The target is the DNA mismatch repair protein MutT from Chloroflexota.

Target sequence: MSEKKYTKRHFTATGFLVNDVCVLLHWHEKVKAWLPLGGHIEENEDPVTAVLREIREESGIVANVFDSGSNFEFDNPLQITPPFTILIEDINDPIEGYHQHIDMIYICILDKSHNEKSEILPTGCLWVDIDSLRKKKPFLTPDGQLISPPDDVAIIASHAIKVVNGY

Starting nanobody, numbered sequentially along the chain: QVQLQESGGGLVQPGGSLRLSCAASGSITDSDQVGWYRQAPGKQREPVAISKNRESTSYAEPVKGRFTISRDNAQNKVYLQMNSLKPEDTAVYYCWLQGFLNPRESWGQGTQVTVSS

Computed backbone of the complex, before any changes:
């Protein structure tokens, strides 16, 4: 990436939702890729609230952020879970033009007390296991193509699964 | 873990039809994803048709318009109607199931479909 004089940047939050040895991915119609769930951090929203909201909106699943670190116990200031990592992503949007996302990456897990058995995964969402990520297994898209997750998604998803399972 | 058993495979001529059936040992609910995969000799198992619910189905490009997945949750069965069969459809066909919050896949033992003159 060449040095930029000025670039518009938006904050986003992305969640790798892990369950057992799988991560939840969705087919992103505009990007044409299997991606983790996420979106823009809204005005007055912290990144934890944003990622959990996006997971709920895009999958119907109630999740929590996975926190393996030590927390300080303050009355004030309030501590929130830091992102697992932060990425800068180049975005070419046909309406908004070129810009970047400062993407706050969270590892997430199911909220075991709040999900109903009768809910249905939206079209284009699917659980992807760690072996499939490693083997670059393609998955059937809603429009009938066989497409593998991007390499960077597969790397981070595999790591997220390992972290949650204590590897 | 739900056990799955396929039936209805066999030998058929090109242009013919077969209907595969998959019986599940437990309940198939509207929240379950169900589908059919196939594996030709020397190839990897590939998805053929996936149903997320009654109105949300995906078909692999080579089978669009020829294959139809359906489910009967009351009978705990999944079906694959295969029409206009081609020699390229020759494979072992596997029934597949994955739950909404249970990401572990269930697979049948497979049923052979052979399309040959």
């Amino acid at each position: 990436m060449s040095e930029k004089k000025y670039t518009k940047r938006h904050f986003t939050a992305t969640g790798f939702l892990v369950n057992d040895v799988c991560v939840l991915l969705h087919w992103h119609e505009k990007v044409k890729a299997w991606l983790p769930l996420g979106g823009h951090i809204e005005e007055n929203e912290d990144p934890v609230t944003a990622v959990l909201r996006e997971i709920r909106e895009e999958s119907g699943i109630v999740a929590n952020v996975f926190d393996s670190g030590s927390n300080f116990e303050f009355d004030n200031p309030l501590q929130i879970t830091p992102p697992f990592t932060i990425l800068i992503e180049d975005i070419n949007d046909p309406i908004e033009g070129y810009h970047q996302h400062i993407d706050m990456i969270y590892i997430c897990i199911l909220d075991k007390s709040h999900n109903e058995k009768s809910e249905i995964l939206p079209t284009g969402c699917l659980w992807v296991d760690i072996d499939s990520l490693r083997k670059k297994k393609p998955f059937l898209t809603p429009d009938g193509q066989l497409i593998s997750p991007p390499d960077d998604v597969a790397i981070i998803a595999s790591h997220a699964i390992k972290v949650v399972n204590g590897y | 873990q739900v056990q799955l058993q396929e039936s209805g495979g066999g030998l058929v001529q090109p242009g013919g039809s077969l209907r595969l059936s998959c019986a599940a040992s437990g309940s198939i609910t509207d929240s379950d994803q169900v589908g059919w995969y196939r594996q030709a000799p020397g190839k990897q198992r590939e998805p053929v048709a996936i149903s997320k619910n009654r109105e949300s189905t995906s078909y692999a490009e080579p089978v669009k318009g020829r294959f139809t997945i359906s489910r009967d949750n009351a009978q705990n069965k999944v079906y694959l109607q295969m029409n206009s069969l081609k020699p390229e459809d020759t494979a072992v066909y596997y029934c597949w199931l994955q739950g909404f919050l249970n990401p572990r896949e269930s697979w049948g033992q497979g049923t052979q479909v052979t399309v040959s003159s």

Every structure and binding outcome described here was computed, not measured.

## Variant 1: S58R and P103L

Swapping S58R in CDR2 and P103L in CDR3 made predicted binding much weaker. The binder's Ser58 had rested against target Leu140 and Pro142, and its Pro103 against target Asn19, Cys22 and Trp127. The variant could not be placed reliably on the target, so neither swap could be singled out.

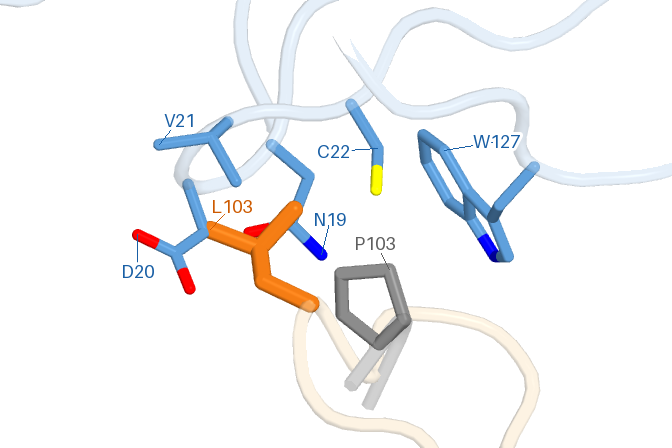
P103L laid onto the earlier pose near target Asn19, Cys22 and Trp127, with the old side chain gray, the new one orange and target residues blue. Each close-up shows one of several predicted models, with close polar atoms joined by dashes; the description keeps to bonds found in a majority of the models.

## Variant 2: E55D and S58V

With E55D and S58V in CDR2, predicted binding was stronger, and both swaps were carried forward. Binder residue 55 made no consistent contact as either acid. Val58 met target Leu140 and Pro142 just as serine had. A small hydrophobic side chain plausibly suited these nonpolar partners better, though the swap was not tested alone.

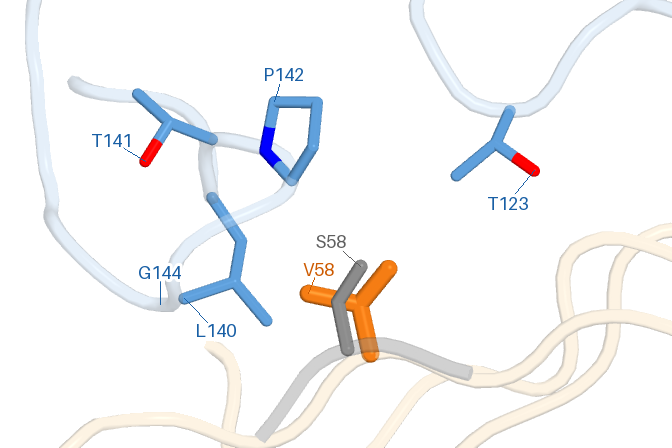
S58V beside target Leu140 and Pro142.

## Variant 3: F100I and P103R

The CDR3 swaps F100I and P103R gave much weaker predicted binding than the best design so far. The binder's Phe100 had nestled among target Ile61, Glu119, Ile120 and Leu121, with its backbone hydrogen-bonded to Trp127. No dependable pose emerged after losing both this ring and the proline, and either loss could have been responsible.

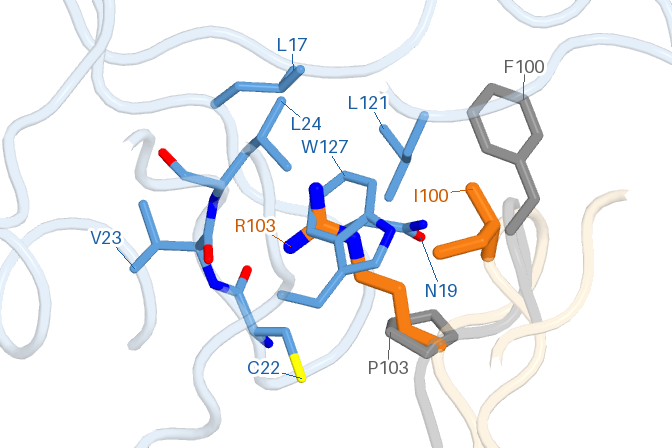
F100I and P103R laid onto the earlier pose near target Asn19, Cys22, Leu121 and Trp127.

## Variant 4: N53T and V58T

Predicted binding weakened with N53T and V58T in CDR2. The binder's Thr53 still touched target Ile120 but lacked asparagine's hydrogen bond to the Leu121 backbone. Thr58 kept valine's shape and partners while bringing a hydroxyl to the nonpolar patch. Either change may have outweighed a contact gained between binder Leu101 and target Ile61.

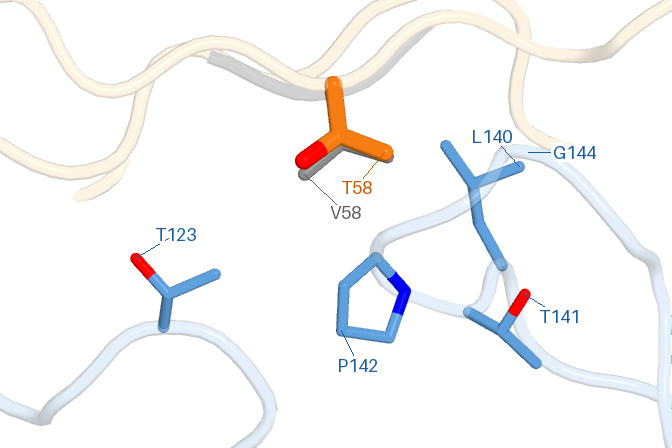
V58T beside target Leu140 and Pro142.

## Variant 5: I50V and S56T

I50V and S56T, both in CDR2, left predicted binding weaker. Binder residue 50 only grazed target Leu140 before and after. Ser56 had hydrogen-bonded to target Thr123, whereas Thr56 simply leaned on it. That was the visible difference, but it could not be separated from the shortening of Ile50.

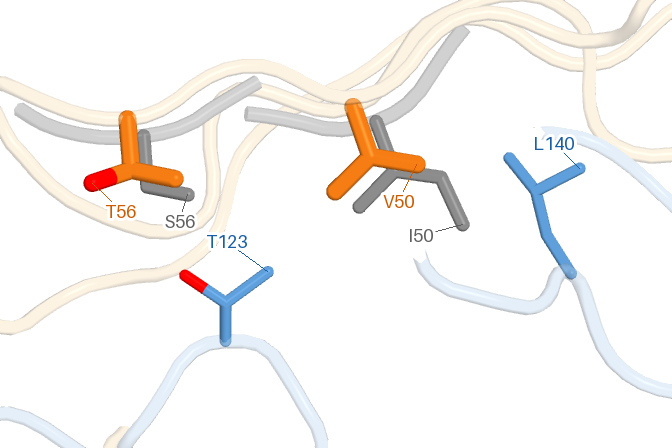
S56T and I50V with target Thr123 and Leu140.

## Variant 6: N53Y and F100W

Pairing N53Y in CDR2 with F100W in CDR3 made predicted binding much weaker. The binder's Tyr53 lost the hydrogen bond to target Leu121 and hardly reached Ile120. Trp100 kept the backbone bond to target Trp127 and most of phenylalanine's neighbors, but exchanged Ile120 for Ser118. Two larger rings may have been more than this region could comfortably hold.

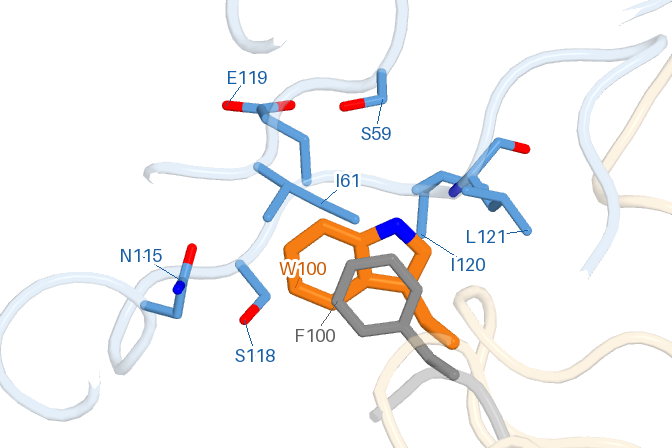
F100W among target Ile61, Ser118, Glu119, Ile120 and Leu121.

## Variant 7: K52Q

K52Q in CDR2 strengthened predicted binding and joined the best design so far. Like lysine, the binder's Gln52 lay against target Thr123, but its hydrogen bond went to the backbone of Gly124 instead of Cys125. A neutral amide probably suited this spot because it could bond to backbone without partly burying a charge.

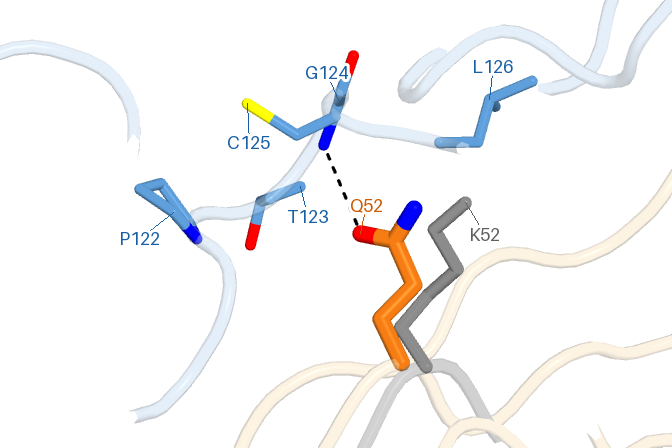
K52Q beside target Thr123, Gly124 and Cys125.

## Variant 8: L101A

Predicted binding was essentially unchanged by L101A in CDR3, which was not kept. The binder's Leu101 had touched target Leu110 and Asn115 and made a backbone hydrogen bond to Asn19, while alanine merely brushed Asn19. Binder Phe100 lost target Ile120, but binder Gln98 gained a bond to the Trp127 backbone and Arg104 reached Val21. The leucine seemed dispensable, perhaps because its neighbors compensated.

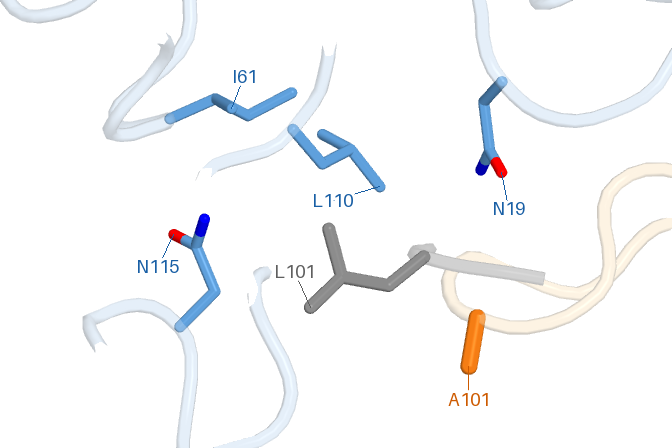
L101A near target Asn19, Leu110 and Asn115.

## Variant 9: S56K

The CDR2 swap S56K left predicted binding about level and was not carried forward. The binder's Lys56 rested on target Thr123 without serine's hydrogen bond. That bond therefore looked optional, suggesting that variant 5 had suffered instead from threonine's branched shape or from I50V.

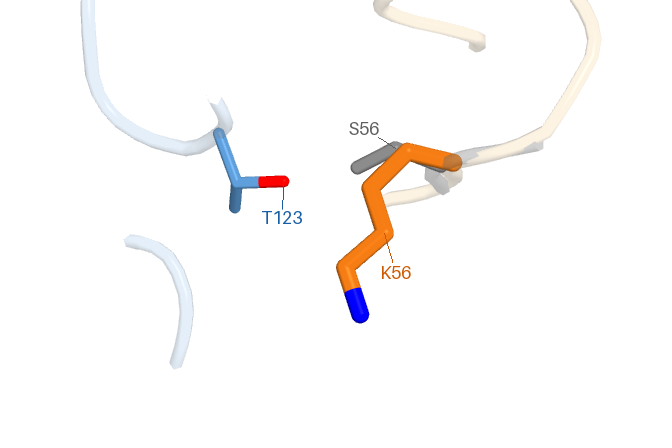
S56K beside target Thr123.

## Variant 10: P103L

On its own, P103L in CDR3 weakened predicted binding. Leucine kept proline's contacts with target Asn19, Cys22 and Trp127, yet in CDR2 the binder's Ile50 came away from target Leu140 and its Gln52 stopped packing against Thr123. Proline restricts the backbone, so it may have held CDR3 in a shape that let both loops settle together.

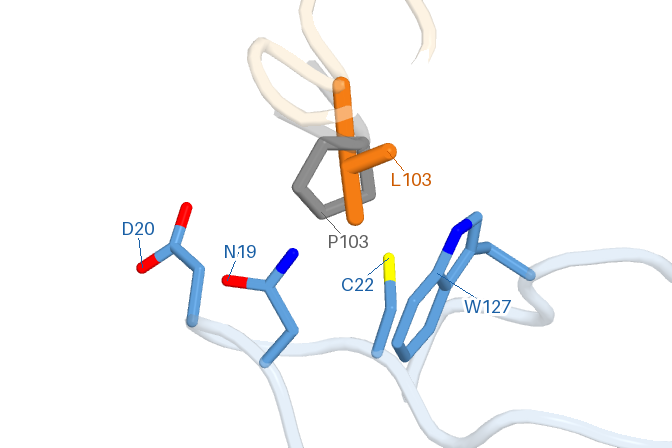
P103L against target Asn19, Cys22 and Trp127.

## Variant 11: N53V and F100L

Much weaker predicted binding followed N53V in CDR2 and F100L in CDR3. The binder's Val53 no longer held target Ile120 or Leu121. Leu100 retained Ile61 and the backbone bond to Trp127 but lost the target's Glu119–Leu121 stretch. Binder Gln52 also let go of Thr123 and Gly124. A new bond from binder Gln33 to the target's Cys125 backbone apparently could not offset this loosening along one loop.

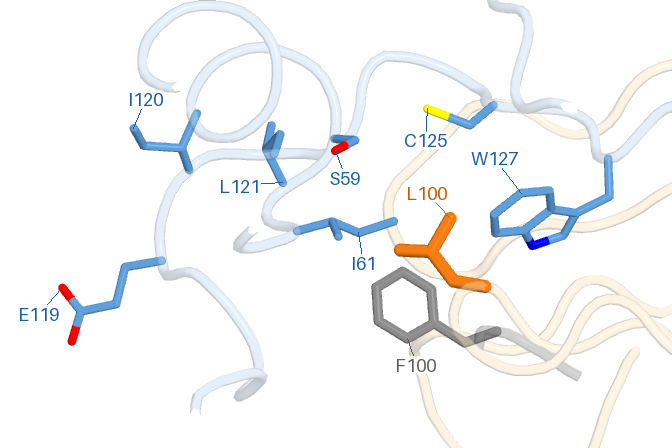
F100L near target Ile61, Leu121 and Trp127.

## Variant 12: Q33T and L101H

Q33T in CDR1 and L101H in CDR3 produced stronger predicted binding, and both entered the best design so far. Neither new side chain gripped the target. The binder's Thr33 gave up glutamine's faint contacts with target Leu121, Cys125 and Leu126, and His101 only skimmed Asn19, Asn115 and Glu116.

Hydrogen bonds appeared elsewhere: binder Gln52 to the target's Cys125 backbone, Gln98 to the Trp127 backbone, and the Phe100 backbone to Asn19. Meanwhile binder Ser31 and Phe100 stopped packing on target Ile120, and Ile50 on Leu140. The benefit may have come indirectly, from closer seating against the target's strands.

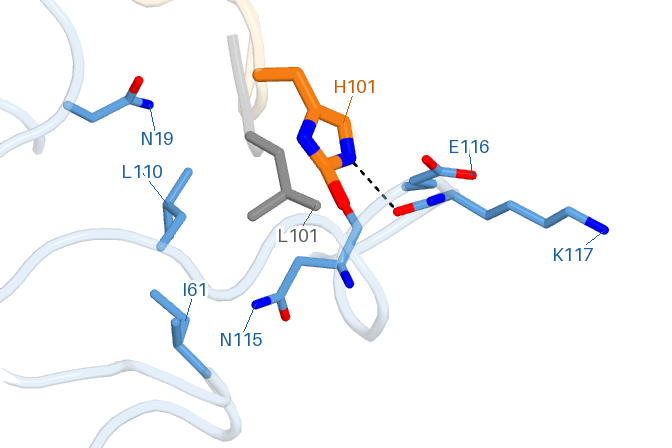
L101H near target Asn19, Asn115 and Glu116.

## Variant 13: P103Q

P103Q alone in CDR3 made predicted binding much weaker. The binder's Pro103 had sat against target Asn19, Asp20, Cys22 and Trp127, and with glutamine no trustworthy pose was found. Leucine had been less damaging in variant 10, suggesting that this site valued nonpolar character as well as rigidity.

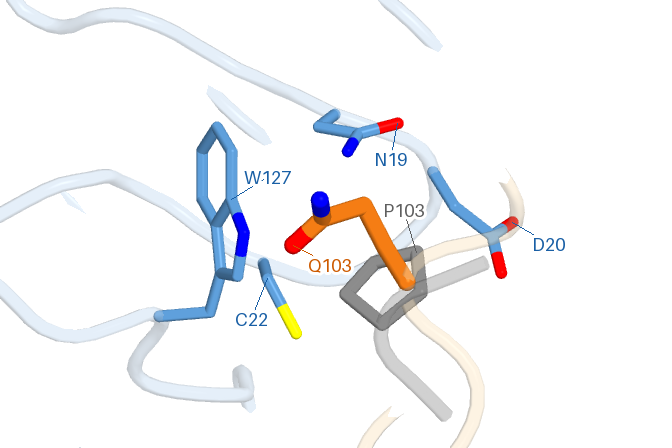
P103Q laid onto the earlier pose near target Asn19, Asp20, Cys22 and Trp127.

## Variant 14: S31Y

With S31Y in CDR1, predicted binding became much weaker. The binder's Ser31 had only lightly touched target Glu119 and Ile120. Tyrosine packed against target Lys117, Ser118 and Ile120 and hydrogen-bonded to the backbone of the first two. These added contacts did not explain the result, although engaging a possibly flexible loop could have carried a cost.

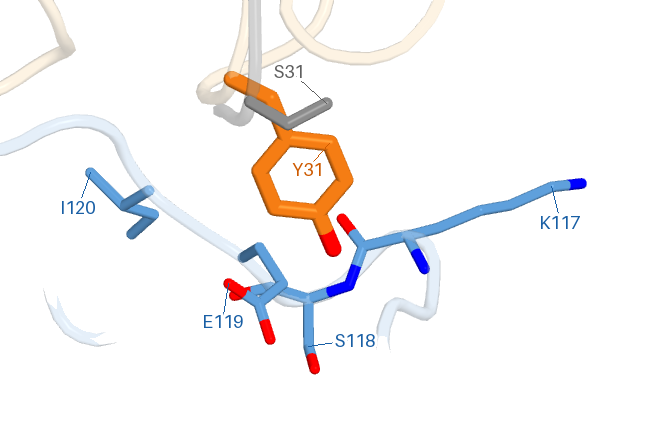
S31Y beside target Lys117, Ser118, Glu119 and Ile120.

## Variant 15: I50P

Predicted binding came out weaker for I50P in CDR2. The binder's Pro50 pressed more fully on target Leu140, and its Arg54 reached Ile120. However, binder Gln52 lost its bond to target Cys125, Val58 left Pro142, and framework Glu61 lost its backbone bond to Gly144. Proline lacks a backbone NH and fits strands poorly, so it may have distorted the segment supporting these residues.

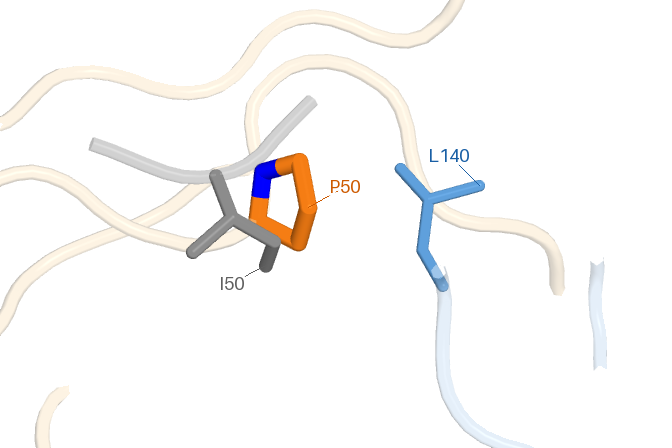
I50P beside target Leu140.

## Variant 16: S31G and G99V

Combining S31G in CDR1 with G99V in CDR3 weakened predicted binding. The binder's Gly31 kept only a glancing contact with target Glu119. Val99 lost glycine's slight contact with target Trp127, and binder Pro103 left Asp20. These changes were small, so altered loop flexibility at either position may have mattered more.

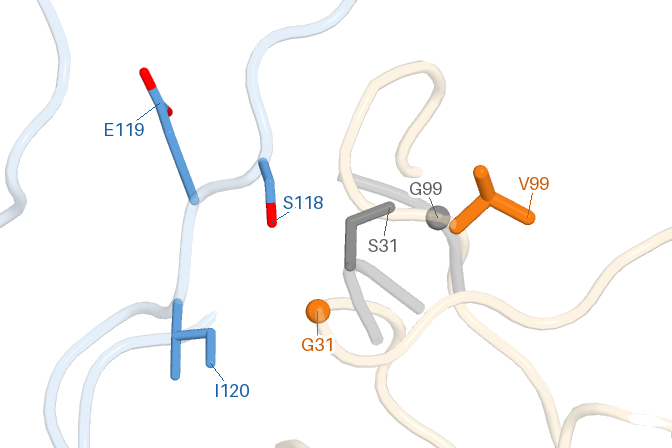
S31G and G99V with target Ser118, Glu119 and Ile120.

## Variant 17: S31N and F100V

S31N in CDR1 and F100V in CDR3 yielded much weaker predicted binding. The binder's Asn31 hydrogen-bonded to the target backbone from Lys117 to Glu119 and packed along that loop. Val100 kept only target Leu121 and the backbone bond to Trp127, while binder Pro103 and Arg104 slipped off Asp20 and Val21, respectively. Valine probably underfilled phenylalanine's site, though variant 14 suggested that enlarging residue 31 could also hurt.

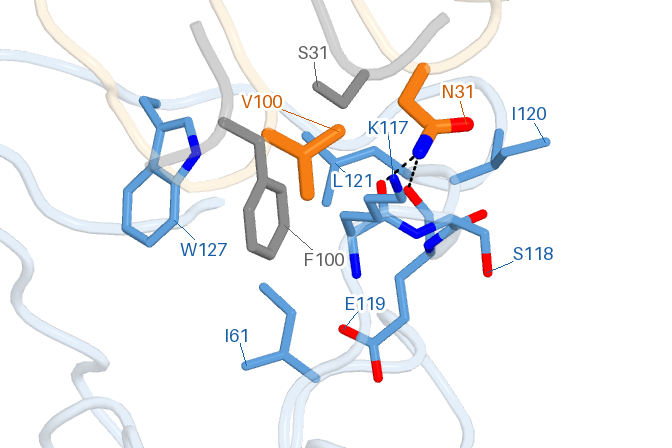
F100V and S31N near target Ile61, Trp127 and the Lys117–Leu121 loop.

## Variant 18: H101N and P103L

Predicted binding was much weaker with H101N and P103L in CDR3. The binder's Asn101 made no lasting contact, and Leu103 kept target Asn19, Cys22 and Trp127 but not Asp20. The binder shifted, separating its Gln98 from target Trp127 and breaking its Phe100 backbone bond to Asn19. P103L had been unfavorable alone, but H101N may have added to the drop.

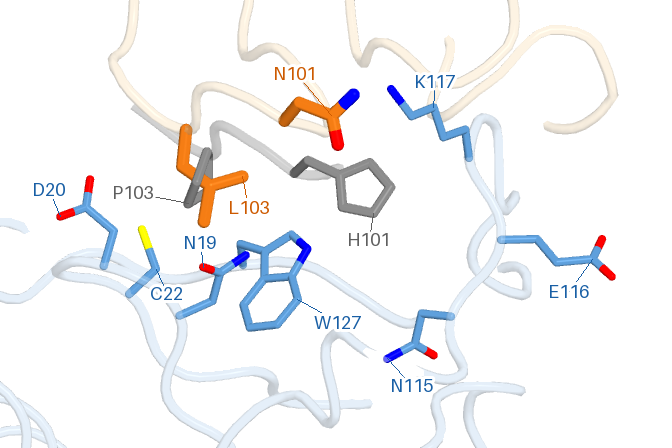
P103L and H101N near target Asn19, Cys22, Asn115, Glu116 and Trp127.

## What this target wants from a binder

The best design overall was variant 12, carrying Q33T, K52Q, E55D, S58V and L101H. Its interface was modelled with confidence, and its predicted binding was much stronger than the starting nanobody's.

Final sequence: QVQLQESGGGLVQPGGSLRLSCAASGSITDSDTVGWYRQAPGKQREPVAISQNRDSTVYAEPVKGRFTISRDNAQNKVYLQMNSLKPEDTAVYYCWLQGFHNPRESWGQGTQVTVSS

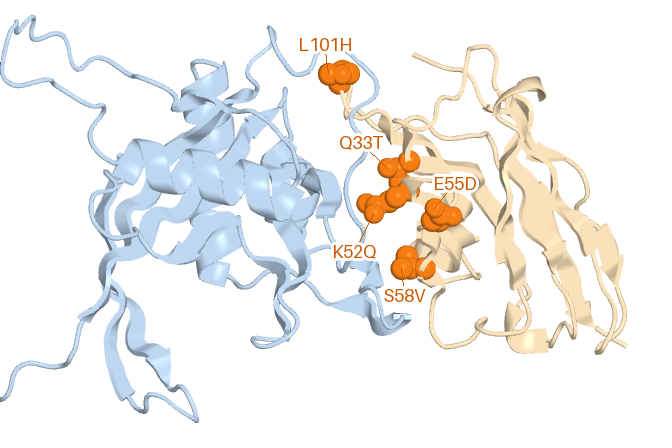
The final complex, with the target pale blue, the binder pale orange and the side chains that differ from the start as orange spheres.

The predictions favored a CDR3 anchored around target Trp127. Binder Pro103 supplied a rigid, nonpolar ring beside Asn19 and Cys22, while Phe100 spanned Ile61, Glu119, Leu121 and Trp127. Every variant replacing either fared worse, although Phe100 was never swapped alone. Binder Gln98 bonded to the Trp127 backbone, and position 101 tolerated leucine, alanine or histidine.

In CDR2, they favored neutral glutamine at 52 facing target Thr123 and Cys125 and, less certainly, valine at 58 on Leu140 and Pro142. Keeping Ile50 and Asn53 was preferred, while position 56 accepted serine or lysine.

Several binder contacts were never varied. Framework Pro47 lay on target Leu140 and Leu146, and Glu61 and Lys64 bonded to the backbone of Gly144 and Asp143. Arg104 and Glu105 formed salt bridges with target Asp20 and Lys137, though Glu105 also sat near the like-charged Asp129.

The predictions argued against replacing the binder's Phe100 or Pro103, putting proline at 50, or enlarging Ser31, even where the larger side chain added contacts.